How does a binder grip a surface that is oily in some places and charged in others? Our target, an S100 protein from the perch family, Percidae, offers helices rich in leucine, isoleucine, methionine and phenylalanine, interspersed with glutamates and bordered by a loop. A partner has to cover the nonpolar side chains while leaving the polar groups something to bond with. Our binder is a nanobody, numbered sequentially along its chain. All the structures and binding effects we'll discuss are computed, and none has been measured.

Here is the target: MSKLQTAMAILIEVFHSYSGKEGDKNKLNKSELKNLLKTELKIDGGDSREIEGMMRELDADRDGEVNFQEYVTLVAAMTMISNEFFQK

And here is the starting nanobody: QVQLVESGGGLVQPRGSLRLSCAASGFSSLFSLISWYRQAPGKEREMVSTIFSLFSGTNYSDSVKGRFTISRDNAKNTVYLHMNSLKPEDTAVYYCNARLLRSGPWGQGTQVTVSS

Folding the sequences together gives this model.
Amino acid sequence: MSKLQTAMAILIEVFHSYSGKEGDKNKLNKSELKNLLKTELKIDGGDSREIEGMMRELDADRDGEVNFQEYVTLVAAMTMISNEFFQK
Amino acid sequence: QVQLVESGGGLVQPRGSLRLSCAASGFSSLFSLISWYRQAPGKEREMVSTIFSLFSGTNYSDSVKGRFTISRDNAKNTVYLHMNSLKPEDTAVYYCNARLLRSGPWGQGTQVTVSS
């Protein structure tokens, strides 16, 4: 697999490893999203209101959960911001 | 309600130090690019420093590099600008801004005055 194909496969695998733990196995609830961010991105310390704010920005307000499309949107946004620090 | 509040400005002597605070509410500063800007009288607003949670992301303008340090307190959802070796040229209103998927809030600003 190419580097890009490998990255896409890992992105998919990470989502399902957290969404499959409780509740709807195809969506991330607040707890699963918090755990994903802490474990995979080392983002620890957001309280419940802060995670809810993130979920609202992703248009997750229908049921308070994050589907795969919204997860990819979040990752893309954070990647685009991160890229600004790689440019000189 | 999404909000940023700056504090910690004041009057300080040259070579002094100040710590500015940018307190976020209604959203997580961990997921946003937090930036400090400043605007002196008669000048354009300029970037001072930025911080992001991934890849140890911090930047500084050349005019403050080595004197200012940006940091985050996750428990308080607050970003700090530690200003050392202050100069009269650092006199300005300092603003913080947050950005994630789209343009986010600005604070109201905090005045920093370095006496000559």

At the outset, the binder's Phe31, in CDR1, lies against target Leu37, Ile43, Ile51 and Met54. From CDR2, Phe52 and Phe55 cover the target helix running from Met78 to Phe86. In CDR3, Arg99 forms a salt bridge with target Glu84, while Leu100 and Leu101 meet target Glu57.

We begin with G26A/S28N/L100W, which is expected to hurt badly. Before the change, binder Gly26 grazes target Gly53, Ser28 rests on Glu50, and Leu100 on Glu57. Afterward, the binder cannot be placed reliably. The tryptophan may be too bulky, but we can't separate the three substitutions.

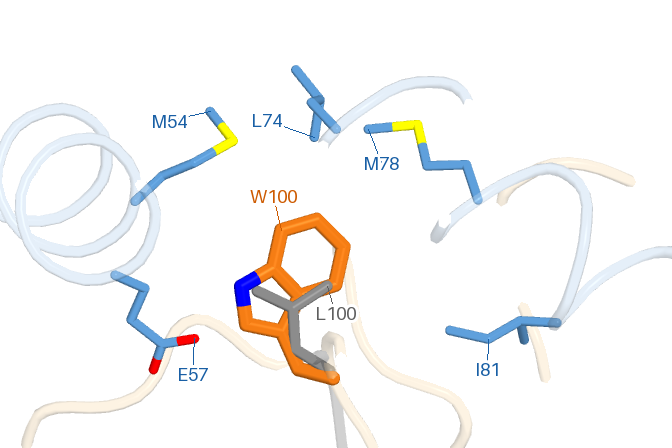
L100W is shown near target Met54, Glu57 and Leu74, with the old side chain gray, the new one orange and target residues blue. Each close-up shows one of several predicted models, with close polar atoms joined by dashes; the text follows the consensus of the predictions, so the two can differ.

Next, F31W/L33R/F55T is far less likely to bind than the start, by the model. All three original side chains touch hydrophobic target residues, with binder Leu33 against Ile81 and Phe85. There is no dependable new structure, though putting a charge on that oily surface is plausibly costly.

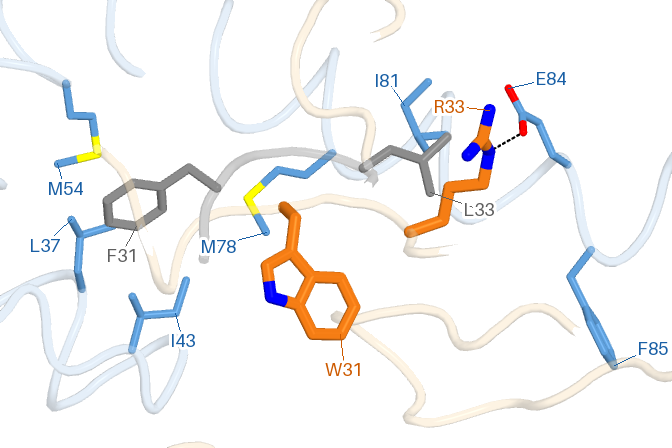
F31W and L33R appear with target Leu37, Ile43, Ile81 and Phe85.

F52Y/N59Q, in CDR2, is predicted to destabilize the complex. Both original residues touch target Phe85, and Phe52 also reaches Met78, Ile81 and Ser82. Tyrosine's hydroxyl might lack a partner there, but the variant's placement is too uncertain to tell.

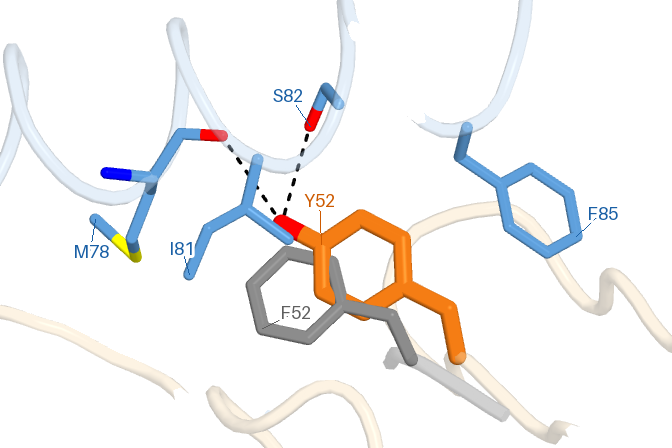
F52Y is seen against target Met78, Ile81, Ser82 and Phe85.

With F31I/S53G/R102I, we expect a large loss. Binder Ser53 and Arg102 only brush target Ile43 and Glu57, so suspicion falls on reshaping the well-packed Phe31, or on glycine loosening CDR2. No trustworthy arrangement emerges to settle it.

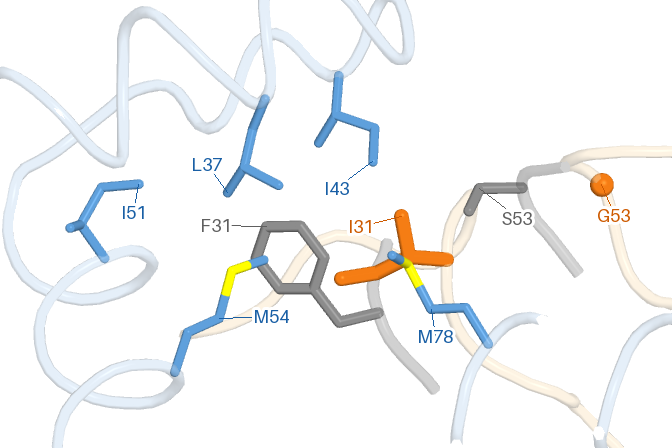
F31I and S53G are drawn with target Leu37, Ile43, Ile51 and Met54.

The variant S53W/F55V/T58V is less likely to bind, by the model. Its Trp53 reaches target Leu41, Ile43 and Met78, Val55 adds Phe85, and Val58 stays peripheral. But binder Phe31 loses target Ile51, and Leu54 loses Met78, so the new packing may come at the expense of the old.

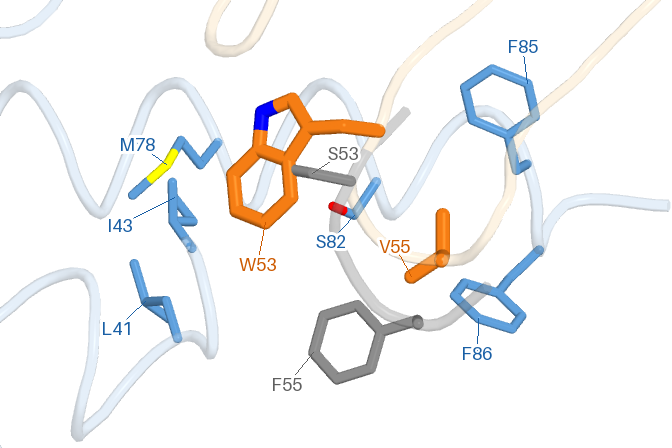
F55V and S53W appear among target Leu41, Ile43, Met78 and Phe86.

Now take F52W alone, which is predicted to stabilize the complex. The tryptophan keeps the contacts with target Met78, Ile81, Ser82 and Phe85, and adds a hydrogen bond to Ser82. An indole offers a broad nonpolar face along with an NH donor, which seems to suit a serine set among hydrophobic neighbors. This becomes the best design so far.

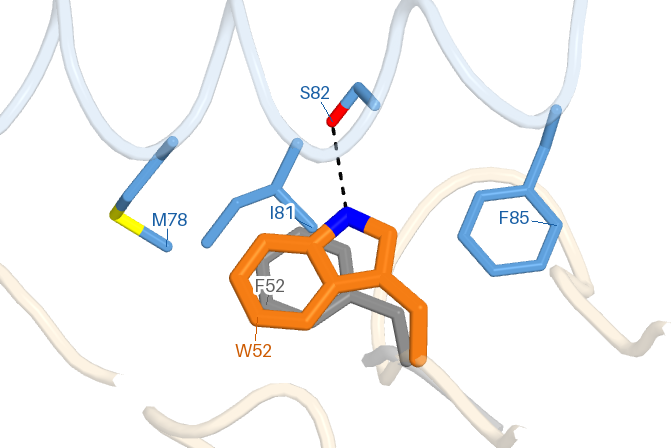
F52W faces target Met78, Ile81, Ser82 and Phe85.

On that background, S28T/F55Y is expected to hurt. Binder Thr28 still meets target Glu50, Tyr55 still covers Ser82 and Phe86, and Leu30 even gains Gly45. The contacts don't explain this loss.

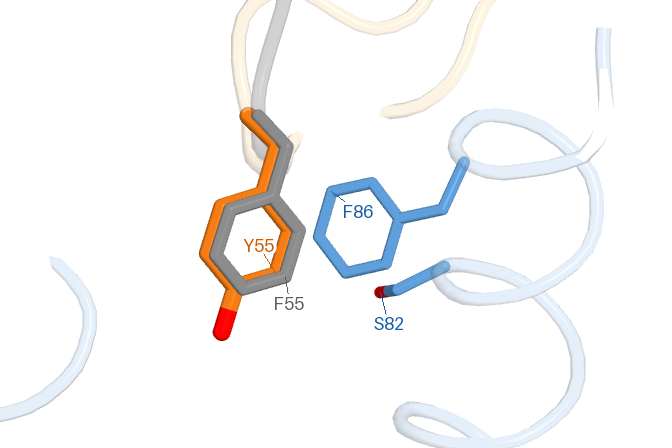
F55Y is shown beside target Ser82 and Phe86.

L101M, in CDR3, leaves predicted binding about the same. Methionine keeps target Glu57 and Leu58 but gives up Ala77. One nonpolar side chain apparently stands in for another, and we stay with leucine.

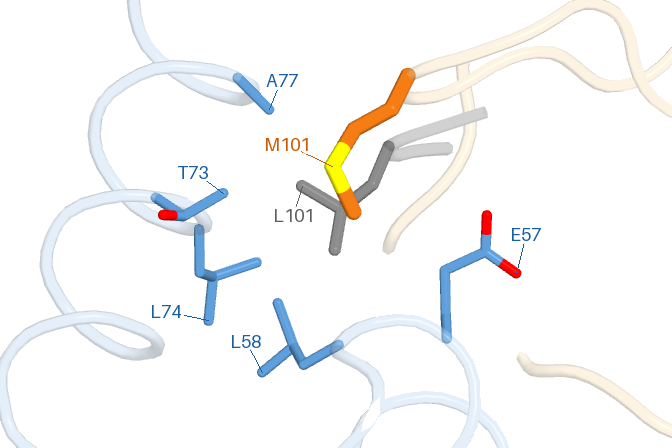
L101M appears with target Glu57, Leu58 and Ala77.

L30S/F55Y/T58I is more likely to bind, by the model. Binder Leu30 had rested on target Ile43, whereas serine only skims Ile43 and Asp44. Tyr55 keeps Ser82 and Phe86, and Ile58 stays at the fringe of Phe85. A small polar residue may suit the loop's acidic edge, but the contacts give no clear cause. All three substitutions carry forward.

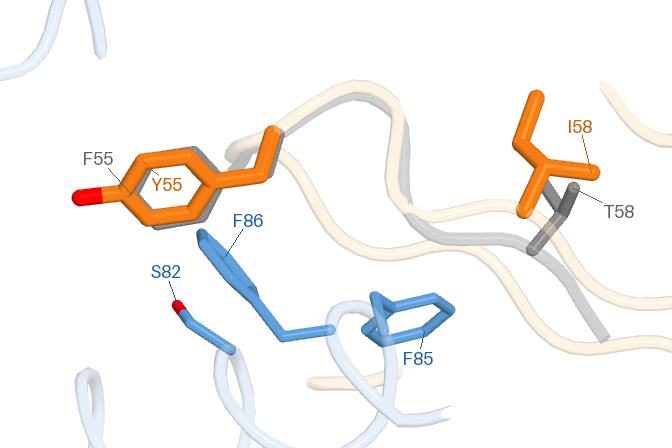
F55Y and T58I are drawn near target Ser82, Phe85 and Phe86.

L100R is predicted to destabilize the complex severely. In the best design so far, binder Leu100 sits loosely among target Met54, Leu74, Ala77, Met78 and Ile81. Arginine makes a salt bridge to Glu57, and some packing appears elsewhere. Presumably those gains don't repay the cost of bringing a charge to such a nonpolar spot.

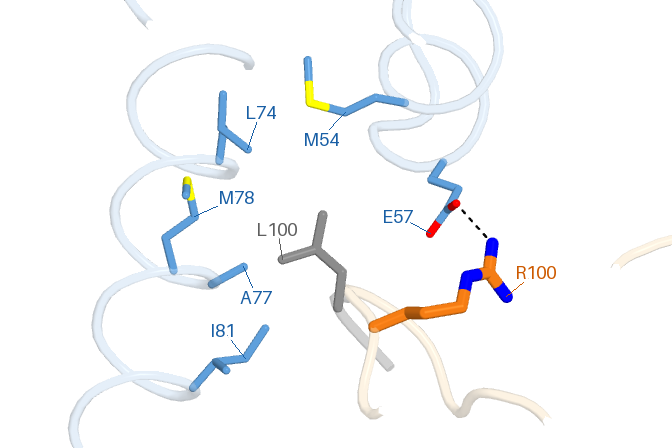
L100R is shown with target Met54, Glu57, Leu74 and Met78.

F31L/N59R is expected to help. Binder Leu31 gives up target Ile51 but keeps Leu37, Ile43, Gly45 and Met54, while position 59 trades its contact with Phe85 for a hydrogen bond to the Glu84 backbone. Binder Ser28 and Ser30 now bond to the target backbone at Gly45 and Asp44, and Thr50 meets Phe85. Perhaps the smaller leucine lets CDR1 settle against the loop, though either substitution could be responsible. Both join the best design so far.

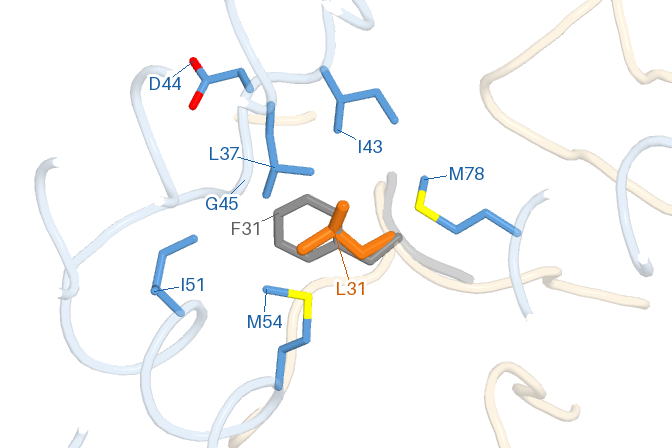
F31L sits among target Leu37, Ile43, Gly45, Ile51 and Met54.

By the model, Y55R/G57D makes binding much less likely. Binder Arg55 keeps target Phe86 but loses Ser82, Asp57 presses against Phe85, and Arg59 picks up Lys88. Two new charges beside phenylalanines may be shedding water for little return.

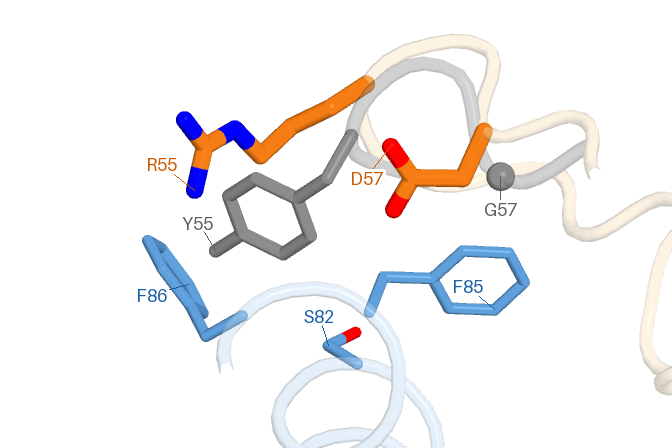
Y55R and G57D appear beside target Ser82, Phe85 and Phe86.

For F27L/S28H/L54Y, the prediction is strong destabilization. Binder Leu27 remains marginal, and Tyr54 gains a hydrogen bond to the target's Leu41 backbone. However, His28 shifts to Ile43, and both CDR1 bonds to Gly45 and Asp44 disappear. Losing that hold on the loop may outweigh the gain.

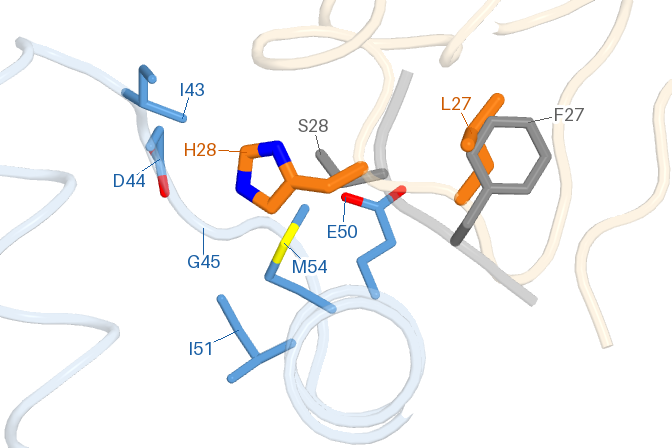
S28H and F27L are drawn with target Ile43, Asp44, Gly45 and Glu50.

S53Y/Y55M/L100N is expected to hurt greatly. Binder Tyr53 bonds to the target's Lys42 backbone, and position 100 exchanges packing against Leu74 for a hydrogen bond to Glu57. Meanwhile, Met55 loses Ser82, Leu31 loses Leu37, and Ser28 and Ser30 lose their loop bonds. The new polar contacts seem poor compensation.

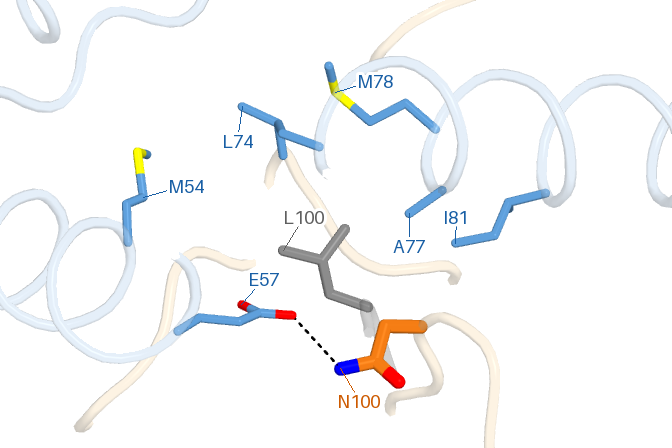
L100N is seen near target Glu57, Leu74 and Ala77.

W52N/I58W/R99K is far less likely to bind, by the model. It removes the binder's indole from the target helix, enlarges a peripheral residue and alters the salt-bridge partner of target Glu84. Losing Trp52 is a natural suspect, but with no reliable structure that remains an inference.

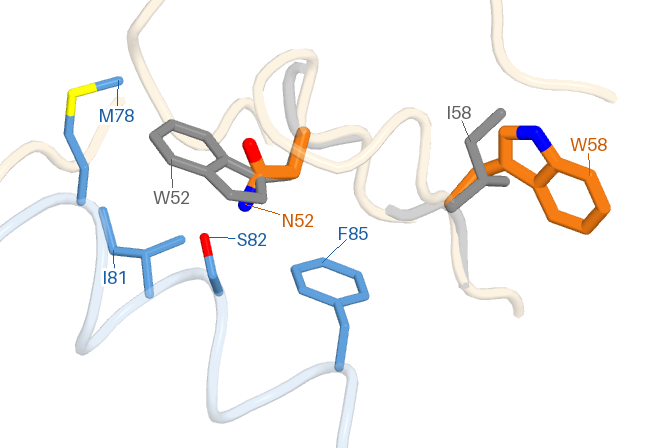
W52N and I58W are shown with the variant laid onto the earlier design's pose, near target Met78, Ile81, Ser82 and Phe85.

S28T by itself is predicted to destabilize the complex. Threonine adds only a methyl group, yet the bond to target Gly45 goes, as does binder Ser30's bond to Asp44. The fit at this loop may leave little room for branching.

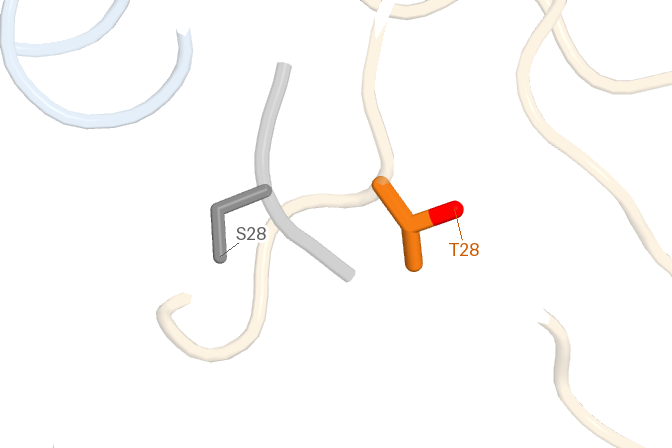
S28T is shown with the old binder laid onto the new pose and no target residue close enough to draw.

S56D is expected to make little difference. Neither residue at this CDR2 position keeps a steady contact with the target, so the charge probably stays in water. We retain serine.

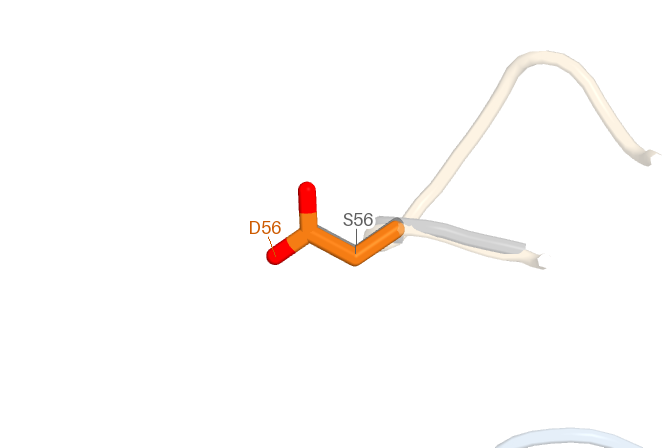
S56D appears with no target residue near enough to be drawn.

With L101R, predicted stability falls sharply. Arginine still hydrogen-bonds to target Glu57 and touches Thr73, but loses leucine's contacts with Leu58 and Ala77, and binder Ser28 loses its bond to Gly45. Since methionine also gives up Ala77 without penalty, the charge or the loss of Leu58 is the likelier cause.

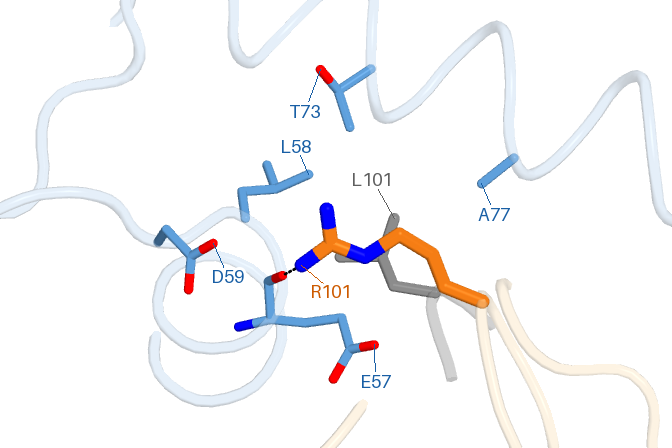
L101R is drawn with target Glu57, Leu58, Thr73 and Ala77.

So the best design overall carries L30S/F31L/F52W/F55Y/T58I/N59R. By the model, it is far more likely to bind than the start, although its interface is predicted with only moderate confidence.

Here is its sequence: QVQLVESGGGLVQPRGSLRLSCAASGFSSSLSLISWYRQAPGKEREMVSTIWSLYSGIRYSDSVKGRFTISRDNAKNTVYLHMNSLKPEDTAVYYCNARLLRSGPWGQGTQVTVSS

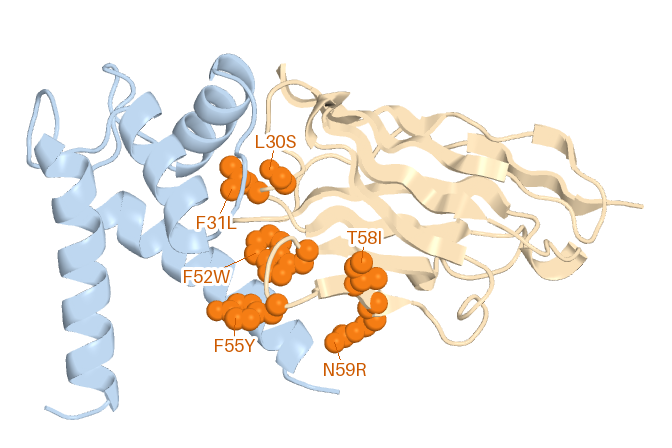
The whole final complex shows the target in pale blue and the binder in pale orange, with side chains that differ from the start as orange spheres.

What, then, does this target want? The predictions favor a nonpolar center with well-placed hydrogen bonds around it. The clearest case is tryptophan at binder position 52, covering target Met78, Ile81 and Phe85 while bonding to Ser82. Single substitutions also support serine at binder position 28 and nonpolar side chains at 100 and 101.

Less directly, the predictions favor binder Leu31 and Leu33 against the hydrophobic surface, an aromatic ring at 55 over target Phe86, Ser30 at the loop backbone, and arginines at 59 and 99 engaging target Glu84. They disfavor enlarging the binder's Ser28, trading away its aromatic cover, and putting charge at 100 or 101, even when that buys a salt bridge.